The target is the C-terminal domain of a protein related to JetD, a component of the bacterial Wadjet defence system, from Microcoleus anatoxicus.

Its sequence is: MQQTPLYYWGDLDAQGFEILSQFRGYFPQTRSLFMDRTTFDRFFENDEGSVSHVAVALHLTPEEQAGYDLVKEHNWRLEQEKIPQRYVLERLPALLREE

The site has two parts. One is the N-terminal stretch, including a strand from Leu6 to Tyr8 and the loop residues Trp9 and Gly10. The other is a helical surface that includes Phe23, Gln80 and residues from Gln85 to Leu96.

The binder is a 122-residue nanobody, numbered sequentially along its chain, and it starts as: QVQLQESGGGLVQAGGSLRLSCAASGTIGSIDIMGWYRQAPGKEREFVATISRGGTTYYADSVKGRFTISRDNAKNTVYLQMNSLKPEDTAVYYCAVFARIRGLRHIYALYWGQGTQVTVSS

Structure prediction before any mutation:
């Protein structure tokens, strides 16, 4: 596990970021994938999420925290399956430049 | 843990064809994305082709119409049929697999093969 890069890619909604945070508690090296603001803005289709009442601090980067706050405040959801496979595969070269 | 074994590289004359294969083995969850990348000496590694579990394909412009990617989900194997080869296709070709880790939802690992040399002579 620690020698292989680990990525979390869930739905862009409150629960998705909360699960990322819980997983990062066990595996601090975990990086979120395709849960950034640019991806959200491009593919978001006004889907409604599930309300979250979580009030505790989360293990999120500043960029992830901003995304979490946005989707939680508006109860928004971008399902992982709505992100085209081509978009995912075109971005894989950026992963290759990281160790 | 996943291991990737590439095969099918070699020396071929321009205009010829090769078929690359890459089999994934080990403790595998579902393999969502398989693909091929290549790296020529002195150049950055570049995207060649990818295929999703459902069969959606994507190709770099430089290989469209000449290369065909396919996969056999039962064997966890991806193939690259390379036709009409050109000297500029000369590179080490790497298999890439983006797979869910068994027992962990939404957690993925990216695995790379060791590469297979393709040399296209003029």
């Amino acid at each position: 596990m620690q020698q292989t890069p680990l990525y979390y890619w869930g739905d862009l909604d409150a629960q998705g970021f909360e699960i990322l945070s819980q997983f990062r508690g066990y595996f601090p090296q975990t990086r979120s994938l395709f849960m950034d603001r640019t991806t959200f803005d491009r593919f978001f289709e006004n889907d409604e999420g599930s309300v979250s009442h979580v009030a505790v601090a989360l293990h999120l980067t500043p960029e992830e925290q901003a995304g979490y706050d946005l989707v939680k405040e508006h109860n928004w959801r971008l399902e992982q399956e709505k992100i085209p496979q081509r978009y995912v595969l075109e971005r894989l070269p950026a992963l290759l430049r990281e160790e | 843990q996943v291991q990737l074994q590439e095969s099918g590289g070699g020396l071929v004359q321009a205009g010829g064809s090769l078929r690359l294969s890459c089999a994934a083995s080990g403790t595998i969850g579902s393999i969502d994305i398989m693909g091929w990348y290549r790296q020529a000496p002195g150049k950055e590694r570049e995207f060649v082709a990818t295929i999703s579990r459902g069969g959606t394909t994507y190709y770099a412009d430089s290989v469209k119409g000449r290369f065909t990617i396919s996969r056999d989900n039962a064997k966890n194997t991806v193939y690259l049929q390379m036709n009409s080869l050109k000297p500029e296709d000369t590179a080490v070709y790497y298999c890439a697999v983006f797979a869910r880790i068994r027992g962990l939802r939404h957690i993925y690992a990216l695995y790379w093969g060791q590469g297979t040399q393709v040399t296209v002579s003029s």

At the outset, its CDR3 loop runs along the target's strand, while CDR1, CDR2 and the framework meet the helical surface. All the structures and binding effects described here are computed, and none has been measured. Each mutant is made from the best design so far and compared with it.

The first mutant combines I33V, H106V and A109I. Ile33 in CDR1 rests on the target's Leu89. In CDR3, His106 lies against target residues Tyr8, Trp9 and Gly10, with a backbone hydrogen bond to Trp9, and Ala109 grazes Thr4 and Pro5. Affinity is expected to stay about the same, so the starting design stands. Val33 adds the target's Leu92, Ile109 packs against Thr4 and Leu6, and Val106 keeps the backbone bond but leaves Gly10. Small gains and losses may cancel.

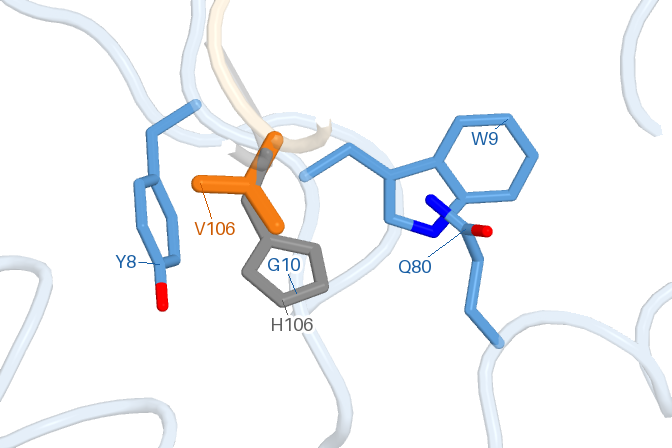
H106V beside target residues Tyr8, Trp9, Gly10 and Gln80, with the old side chain in gray, the new one in orange and the target's residues in blue. Here and below, any dashes link polar atoms that lie close in one sampled model; a bond that most other predictions lack is treated as absent in the text.

Next come I51K, S52I and Y108D. In CDR2, Ile51 has no lasting target contact and Ser52 only brushes the target's Gln85. Tyr108 in CDR3 pairs its backbone with the target's Tyr7, leans on Trp9 and hydrogen-bonds to Gln80. The set is expected to reduce affinity sharply, and no reliable bound arrangement emerges. Aspartate cannot replace an aromatic ring against Trp9, but lysine at the usually inward-facing position 51 could also be responsible.

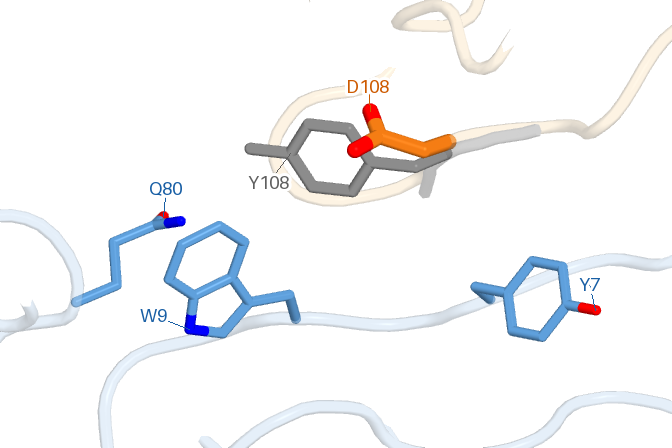
Y108D with the target's Tyr7, Trp9 and Gln80.

I107K changes only the CDR3 isoleucine that sits against the target's Tyr8 and Phe23. A large drop in affinity is expected, and the nanobody can no longer be placed with confidence. The likely cause is the cost of pushing a charge into a hydrophobic patch.

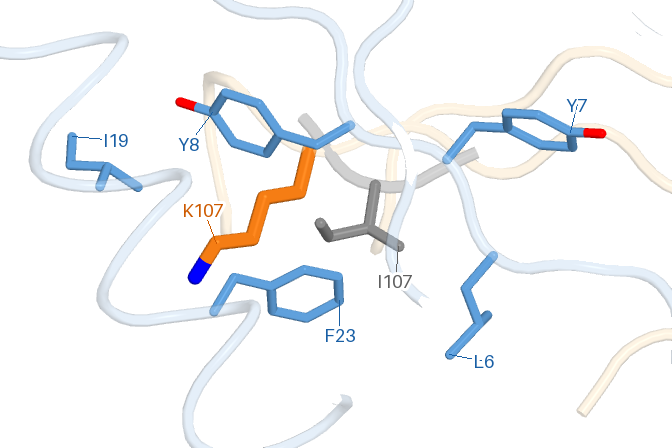
I107K among target residues Leu6, Tyr7, Tyr8, Ile19 and Phe23.

Y108W enlarges the binder ring that touches the target's Trp9 and bonds to Gln80. This substitution is expected to enhance affinity, and the mutant becomes the best design so far. Tryptophan keeps the backbone bond to Tyr7 and the packing on Trp9. The Gln80 bond goes, as does the contact between framework Tyr37 and the target's Leu96. A broader ring may suit this surface, though the contacts alone do not explain the gain.

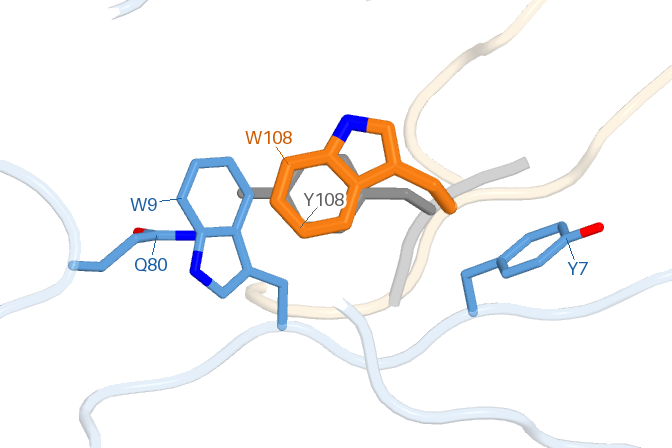
Y108W next to the target's Tyr7, Trp9 and Gln80.

S52N, T56I and F98L follow. In the current model, Ser52 and Thr56 of CDR2 both touch the target's Leu89, while Phe98 of CDR3 contacts its Tyr7, Leu33, Leu92 and Leu96. Together the substitutions are expected to enhance affinity, and all three are carried forward. Asn52 hydrogen-bonds to Gln85, Ile56 covers Gln85 and Leu89, and Leu98 retains Tyr7 and Leu92. The binder's Thr57 also gains a backbone bond to the target's Arg86, although Tyr37 leaves Pro93. A closer fit of CDR2 to the helix is a plausible reason.

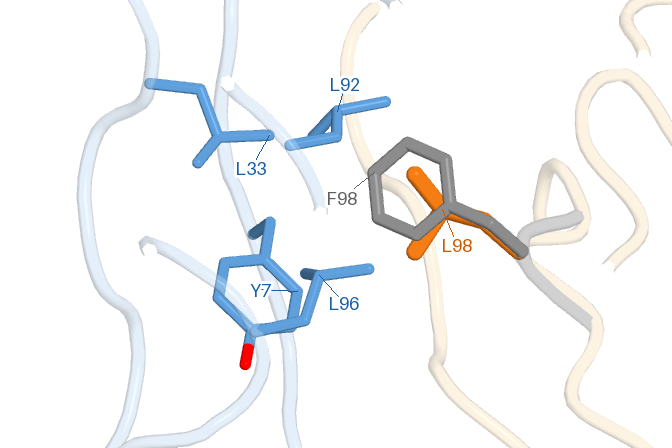
F98L with target residues Tyr7, Leu33, Leu92 and Leu96.

The next mutant carries T50H, L104Y and the reversion W108Y. Thr50 in CDR2 touches the target's Leu89, Leu104 in CDR3 touches Phe23, and Trp108 now holds only its backbone bond to Tyr7. Enhanced affinity is expected, making this the best design so far. His50 reaches Leu92 and Pro93, Tyr104 sets a ring against Phe23, and Tyr108 recovers both Trp9 and Gln80. Each change could help, and their shares cannot be separated.

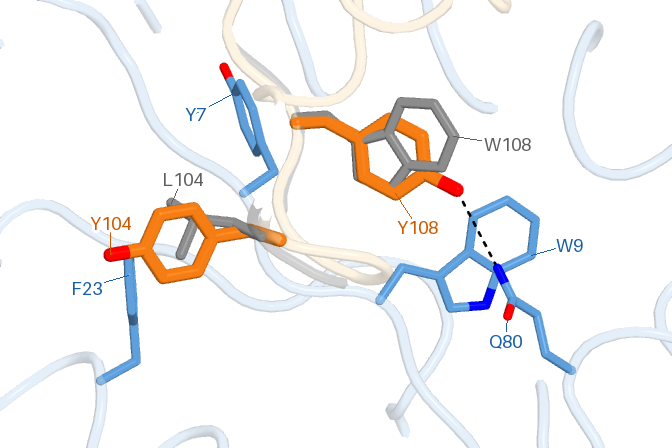
W108Y and L104Y with the target's Tyr7, Trp9, Phe23 and Gln80.

H106I replaces a histidine that lies along the target's Tyr8, Trp9 and Gly10 and now bonds to the Trp9 backbone through both its main chain and its side chain. It is expected to reduce affinity. Isoleucine preserves the packing and the main-chain bond but cannot make the side-chain bond. The binder's Tyr104 also loses Phe23, and Tyr108 loses Gln80. Histidine may help position the loop in this design, although valine was tolerated earlier in different company.

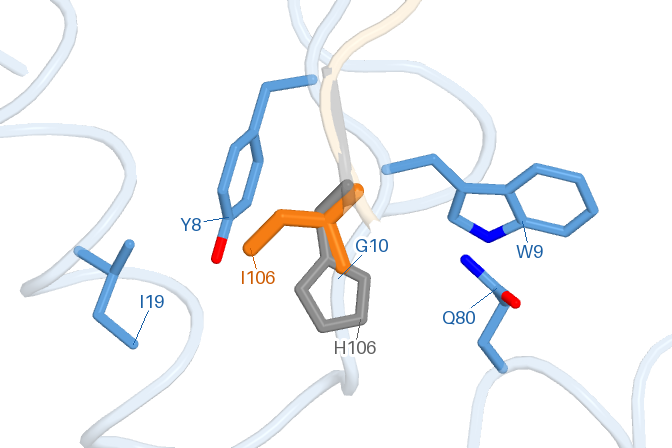
H106I near target residues Tyr8, Trp9, Gly10, Ile19 and Gln80.

H106I appears again with S30R and H50T. Ser30 in CDR1 makes no steady contact, His50 sits on the target's Leu92 and Pro93, and His106 lies along Tyr8 to Gly10. Here too, affinity is expected to fall. Arg30 finds no partner, Thr50 returns to Leu89, and Ile106 misses Gly10. The losses seen with H106I alone recur, so that substitution may be enough to account for the result.

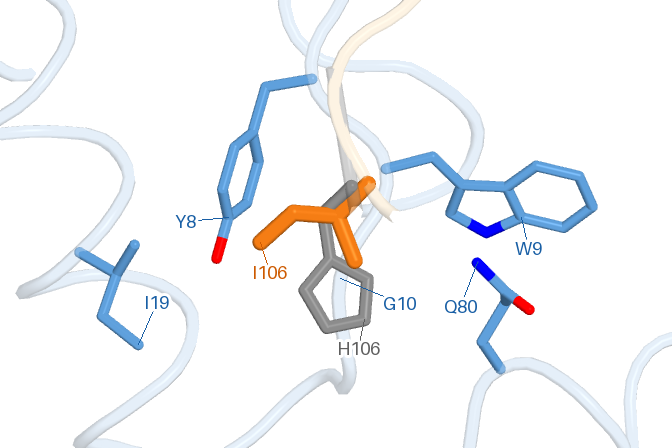
H106I with the target's Tyr8, Trp9, Gly10, Ile19 and Gln80.

I33T, N52R and Y108K touch all three CDRs. Ile33 packs against the target's Leu89 and Leu92, Asn52 bonds to Gln85 and touches Leu89, and Tyr108 engages Tyr7, Trp9 and Gln80. The combination is expected to reduce affinity. Thr33 only skims Leu92, Arg52 keeps Leu89 without the hydrogen bond, and Lys108 retains just the backbone link to Tyr7. Lost hydrophobic cover and lost hydrogen bonds probably both contribute.

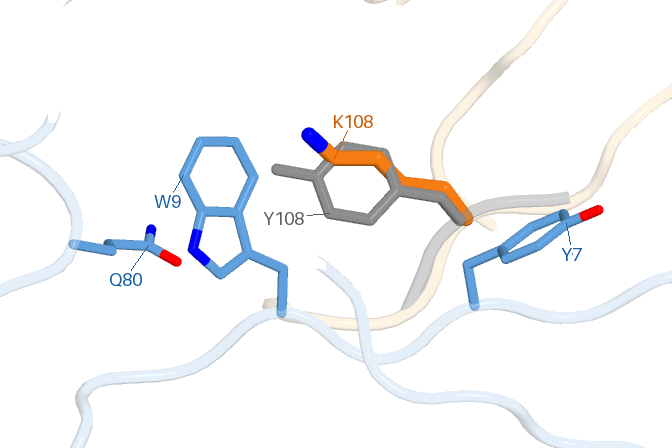
Y108K beside the target's Tyr7, Trp9 and Gln80.

I107V trims a methyl group from the binder side chain that meets the target's Tyr8 and Phe23. Little change in affinity is expected, and isoleucine stays. Valine holds Phe23 but lets go of Tyr8, and the binder's Tyr108 loses its Gln80 bond. A slightly smaller hydrophobic residue seems sufficient, and the Gln80 bond appears dispensable.

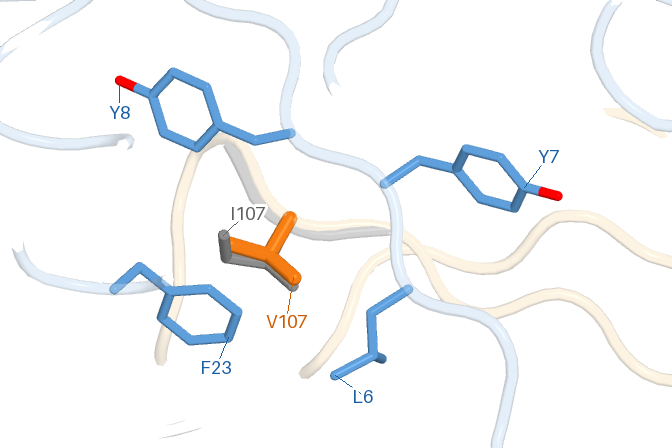
I107V with target residues Leu6, Tyr7, Tyr8 and Phe23.

Y58E, Y108T and A109P are tried together. Tyr58 in CDR2 lies on the target's Leu89 and Glu90, Tyr108 contacts Tyr7, Trp9 and Gln80, and Ala109 lightly touches Thr4 to Leu6. They are expected to reduce affinity greatly, leaving no dependable model of the complex. Glutamate could repel Glu90, threonine offers Trp9 no ring, and proline may distort the backbone that pairs with the strand.

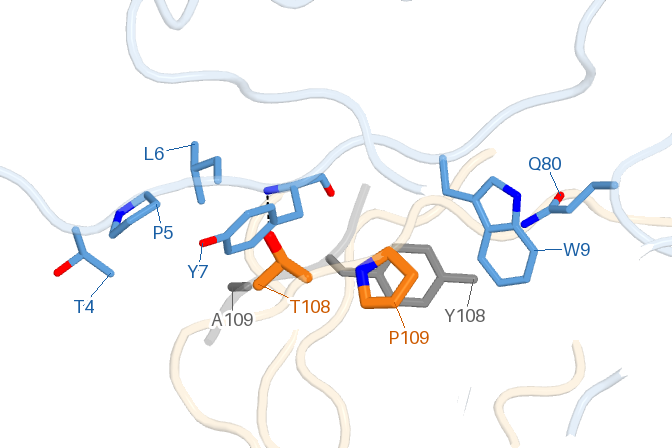
Y108T and A109P with the target's Thr4 to Tyr7, Trp9 and Gln80.

L98F restores the original phenylalanine where the binder's leucine touches the target's Tyr7 and Leu92. Affinity is expected to be essentially unchanged, so leucine remains. The ring adds the target's Leu33 to no apparent benefit. Either hydrophobic residue seems to serve, which suggests that the earlier gain involving F98L owed more to its CDR2 companions.

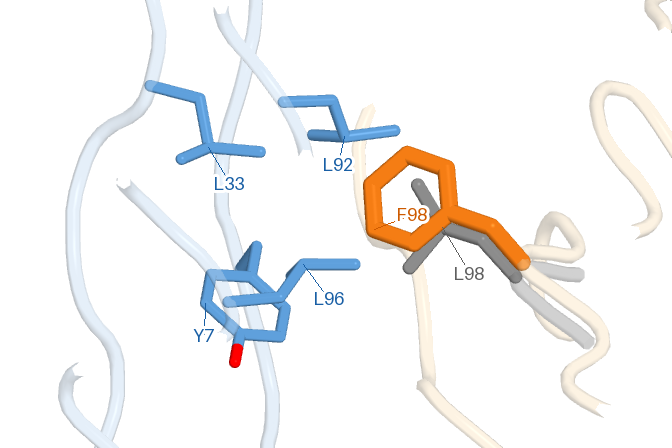
L98F among target residues Tyr7, Leu33, Leu92 and Leu96.

H50T, I56T and Y104L also restore starting residues. His50 covers the target's Leu92 and Pro93, Ile56 covers Gln85 and Leu89, and Tyr104 meets Phe23. Reverting them is expected to reduce affinity. Both threonines touch only Leu89, Leu104 still reaches Phe23, and the binder's Tyr108 loses Gln80. The larger residues appear useful as a group, perhaps because they cover more of the helical surface.

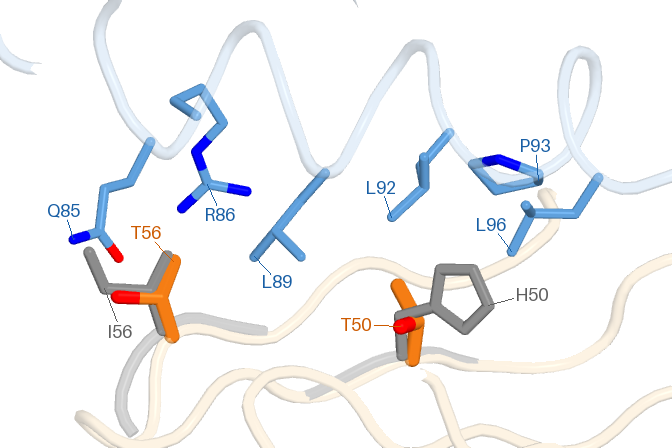
H50T and I56T with the target's Gln85, Arg86, Leu89, Leu92, Pro93 and Leu96.

Another mutant joins Y58Q, Y108F and A109D. Tyr58 rests on the target's Leu89 and Glu90, Tyr108 on Trp9 with bonds to Tyr7 and Gln80, and Ala109 just reaches Thr4 to Leu6. A steep loss of affinity is expected. Gln58 keeps its packing and adds a bond to the Glu90 backbone, while Phe108 keeps Tyr7 and Trp9 but loses Gln80. Asp109, however, puts a charge against Leu6, and the neighbouring binder residue Leu110 loses its backbone bond and packing with the target's Pro5. That loosening along the strand makes aspartate the leading suspect, though it is not tested alone.

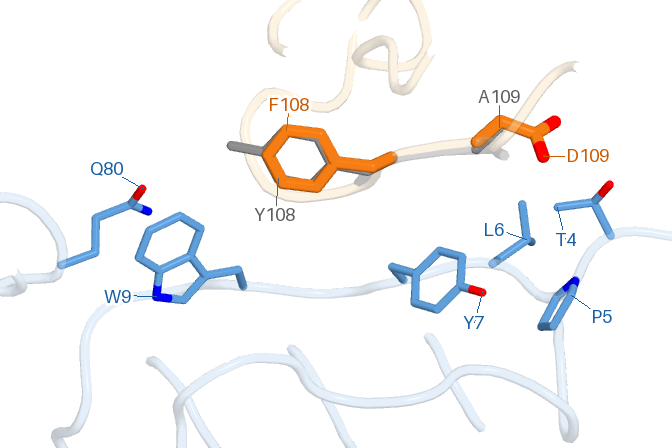
Y108F and A109D with the target's Thr4 to Tyr7, Trp9 and Gln80.

I33W, Y108F and L110Y each put in a new aromatic side chain. Ile33 touches the target's Leu89 and Leu92, Tyr108 meets Tyr7, Trp9 and Gln80, and Leu110 bonds to the Pro5 backbone while packing against Pro5 and Leu96. The trio is expected to reduce affinity. Trp33 adds Trp9 and Val88, and Tyr110 adds Tyr7. Yet Phe108 keeps only its backbone bond, and the binder's Leu98 loses Leu92. The bulkier rings may be displacing their neighbours.

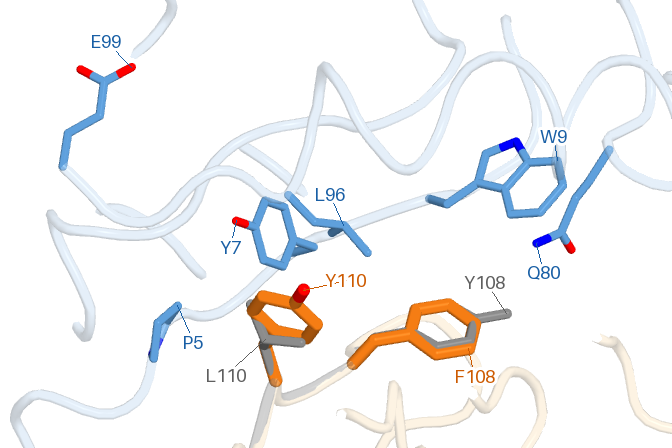
L110Y and Y108F with target residues Pro5, Tyr7, Trp9, Gln80, Leu96 and Glu99.

Y58L alters the CDR2 tyrosine lying over the target's Leu89 and Glu90. It is expected to leave affinity much as it is, and tyrosine is retained. Leucine keeps both contacts and adds Pro93, while the binder's Ile33 slips off Leu89. Nonpolar cover here apparently does not require a ring.

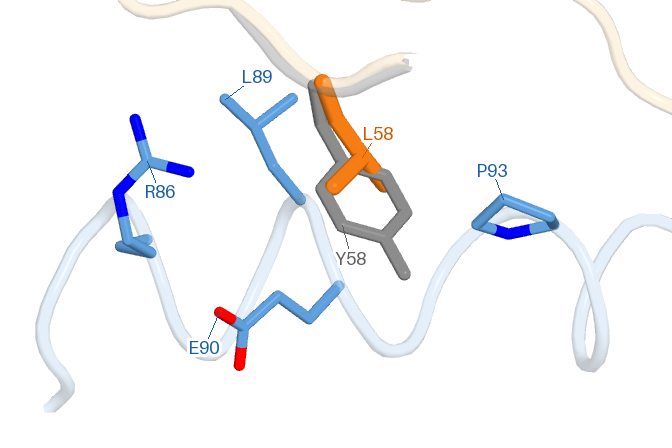
Y58L beside the target's Arg86, Leu89, Glu90 and Pro93.

T57I, L98N and I107P come next. Thr57 makes a backbone bond to the target's Arg86, Leu98 touches Tyr7 and Leu92, and Ile107 touches Tyr8 and Phe23. Much lower affinity is expected, with no trustworthy binding position. Asparagine brings a polar amide into a hydrophobic spot, and proline could bend CDR3 between the residues that bond to Trp9 and Tyr7. Either might be enough.

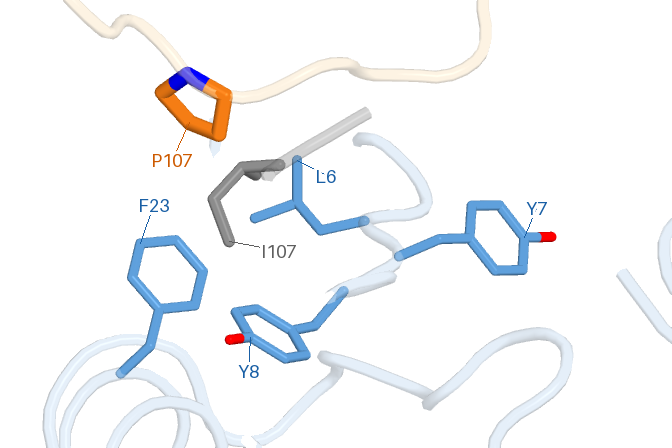
I107P, laid onto the earlier design's pose, with target residues Leu6, Tyr7, Tyr8 and Phe23.

N52R, T57Y and L98Y enlarge three binder residues. Asn52 bonds to the target's Gln85 and touches Leu89, Thr57 bonds to Arg86, and Leu98 meets Tyr7 and Leu92. This mutant is expected to reduce affinity. Arg52 packs on Gln85 and Leu89 without a hydrogen bond, Tyr57 keeps the backbone bond, Tyr98 adds Leu96, and Tyr108 loses Gln80. The extra packing may not repay the lost Gln85 bond or the burial of a hydroxyl at position 98.

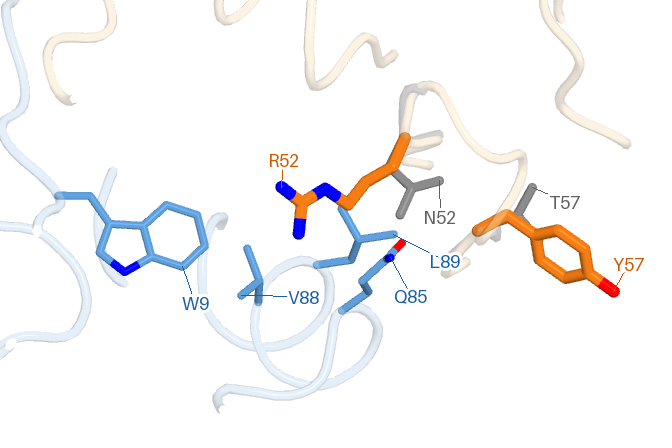
N52R and T57Y with the target's Trp9, Gln85, Val88 and Leu89.

I107W puts the largest side chain where the binder's isoleucine meets the target's Tyr8 and Phe23. Affinity is expected to decline. Tryptophan keeps both contacts and even reaches Ile19, so lost packing is no explanation. The ring may simply be too large to sit comfortably.

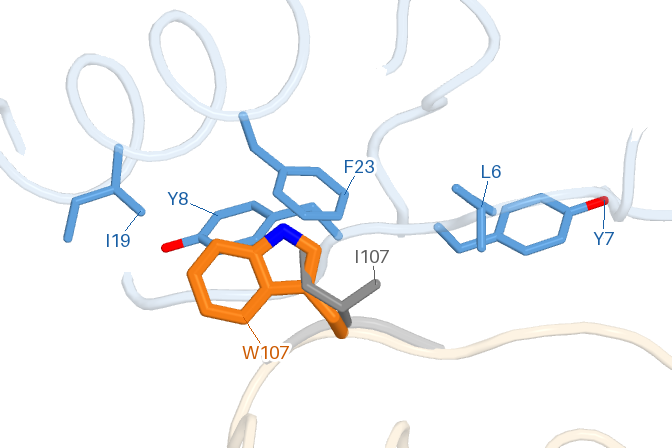
I107W among target residues Leu6, Tyr7, Tyr8, Ile19 and Phe23.

The best design overall carries T50H, S52N, T56I, F98L and L104Y, with position 108 back at tyrosine. Its interface is modelled with confidence, and its affinity is expected to be far higher than that of the starting nanobody.

Its sequence is: QVQLQESGGGLVQAGGSLRLSCAASGTIGSIDIMGWYRQAPGKEREFVAHINRGGITYYADSVKGRFTISRDNAKNTVYLQMNSLKPEDTAVYYCAVLARIRGYRHIYALYWGQGTQVTVSS

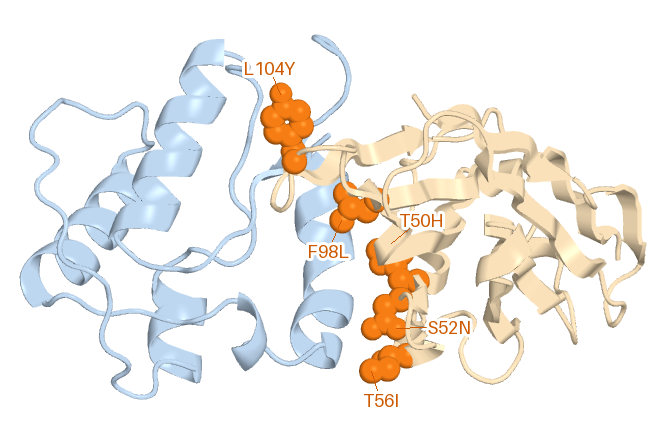
The whole final complex, with the target in pale blue, the binder in pale orange and the side chains that differ from the start as orange spheres.

For this target, the predictions favor a CDR3 whose backbone pairs with the N-terminal stretch, with binder positions 106, 108 and 110 bonded to the target's Trp9, Tyr7 and Pro5. They favor histidine at 106, a modest hydrophobic residue such as isoleucine or valine at 107, and tyrosine or tryptophan at 108. Leucine and phenylalanine serve equally at 98.

On the helical side, the predictions favor covering the target's Leu89, Leu92 and Pro93 with the binder's Ile33, His50, Ile56 and a tyrosine or leucine at 58, while Asn52 bonds to Gln85 and Tyr104 meets Phe23. Support for positions 50, 52, 56 and 104 comes only from combined substitutions. The clearest things to avoid are lysine or tryptophan at 107 and isoleucine at 106. Grouped changes also argue against charge or proline at 107 to 109, and against adding bulk merely to touch more of the target.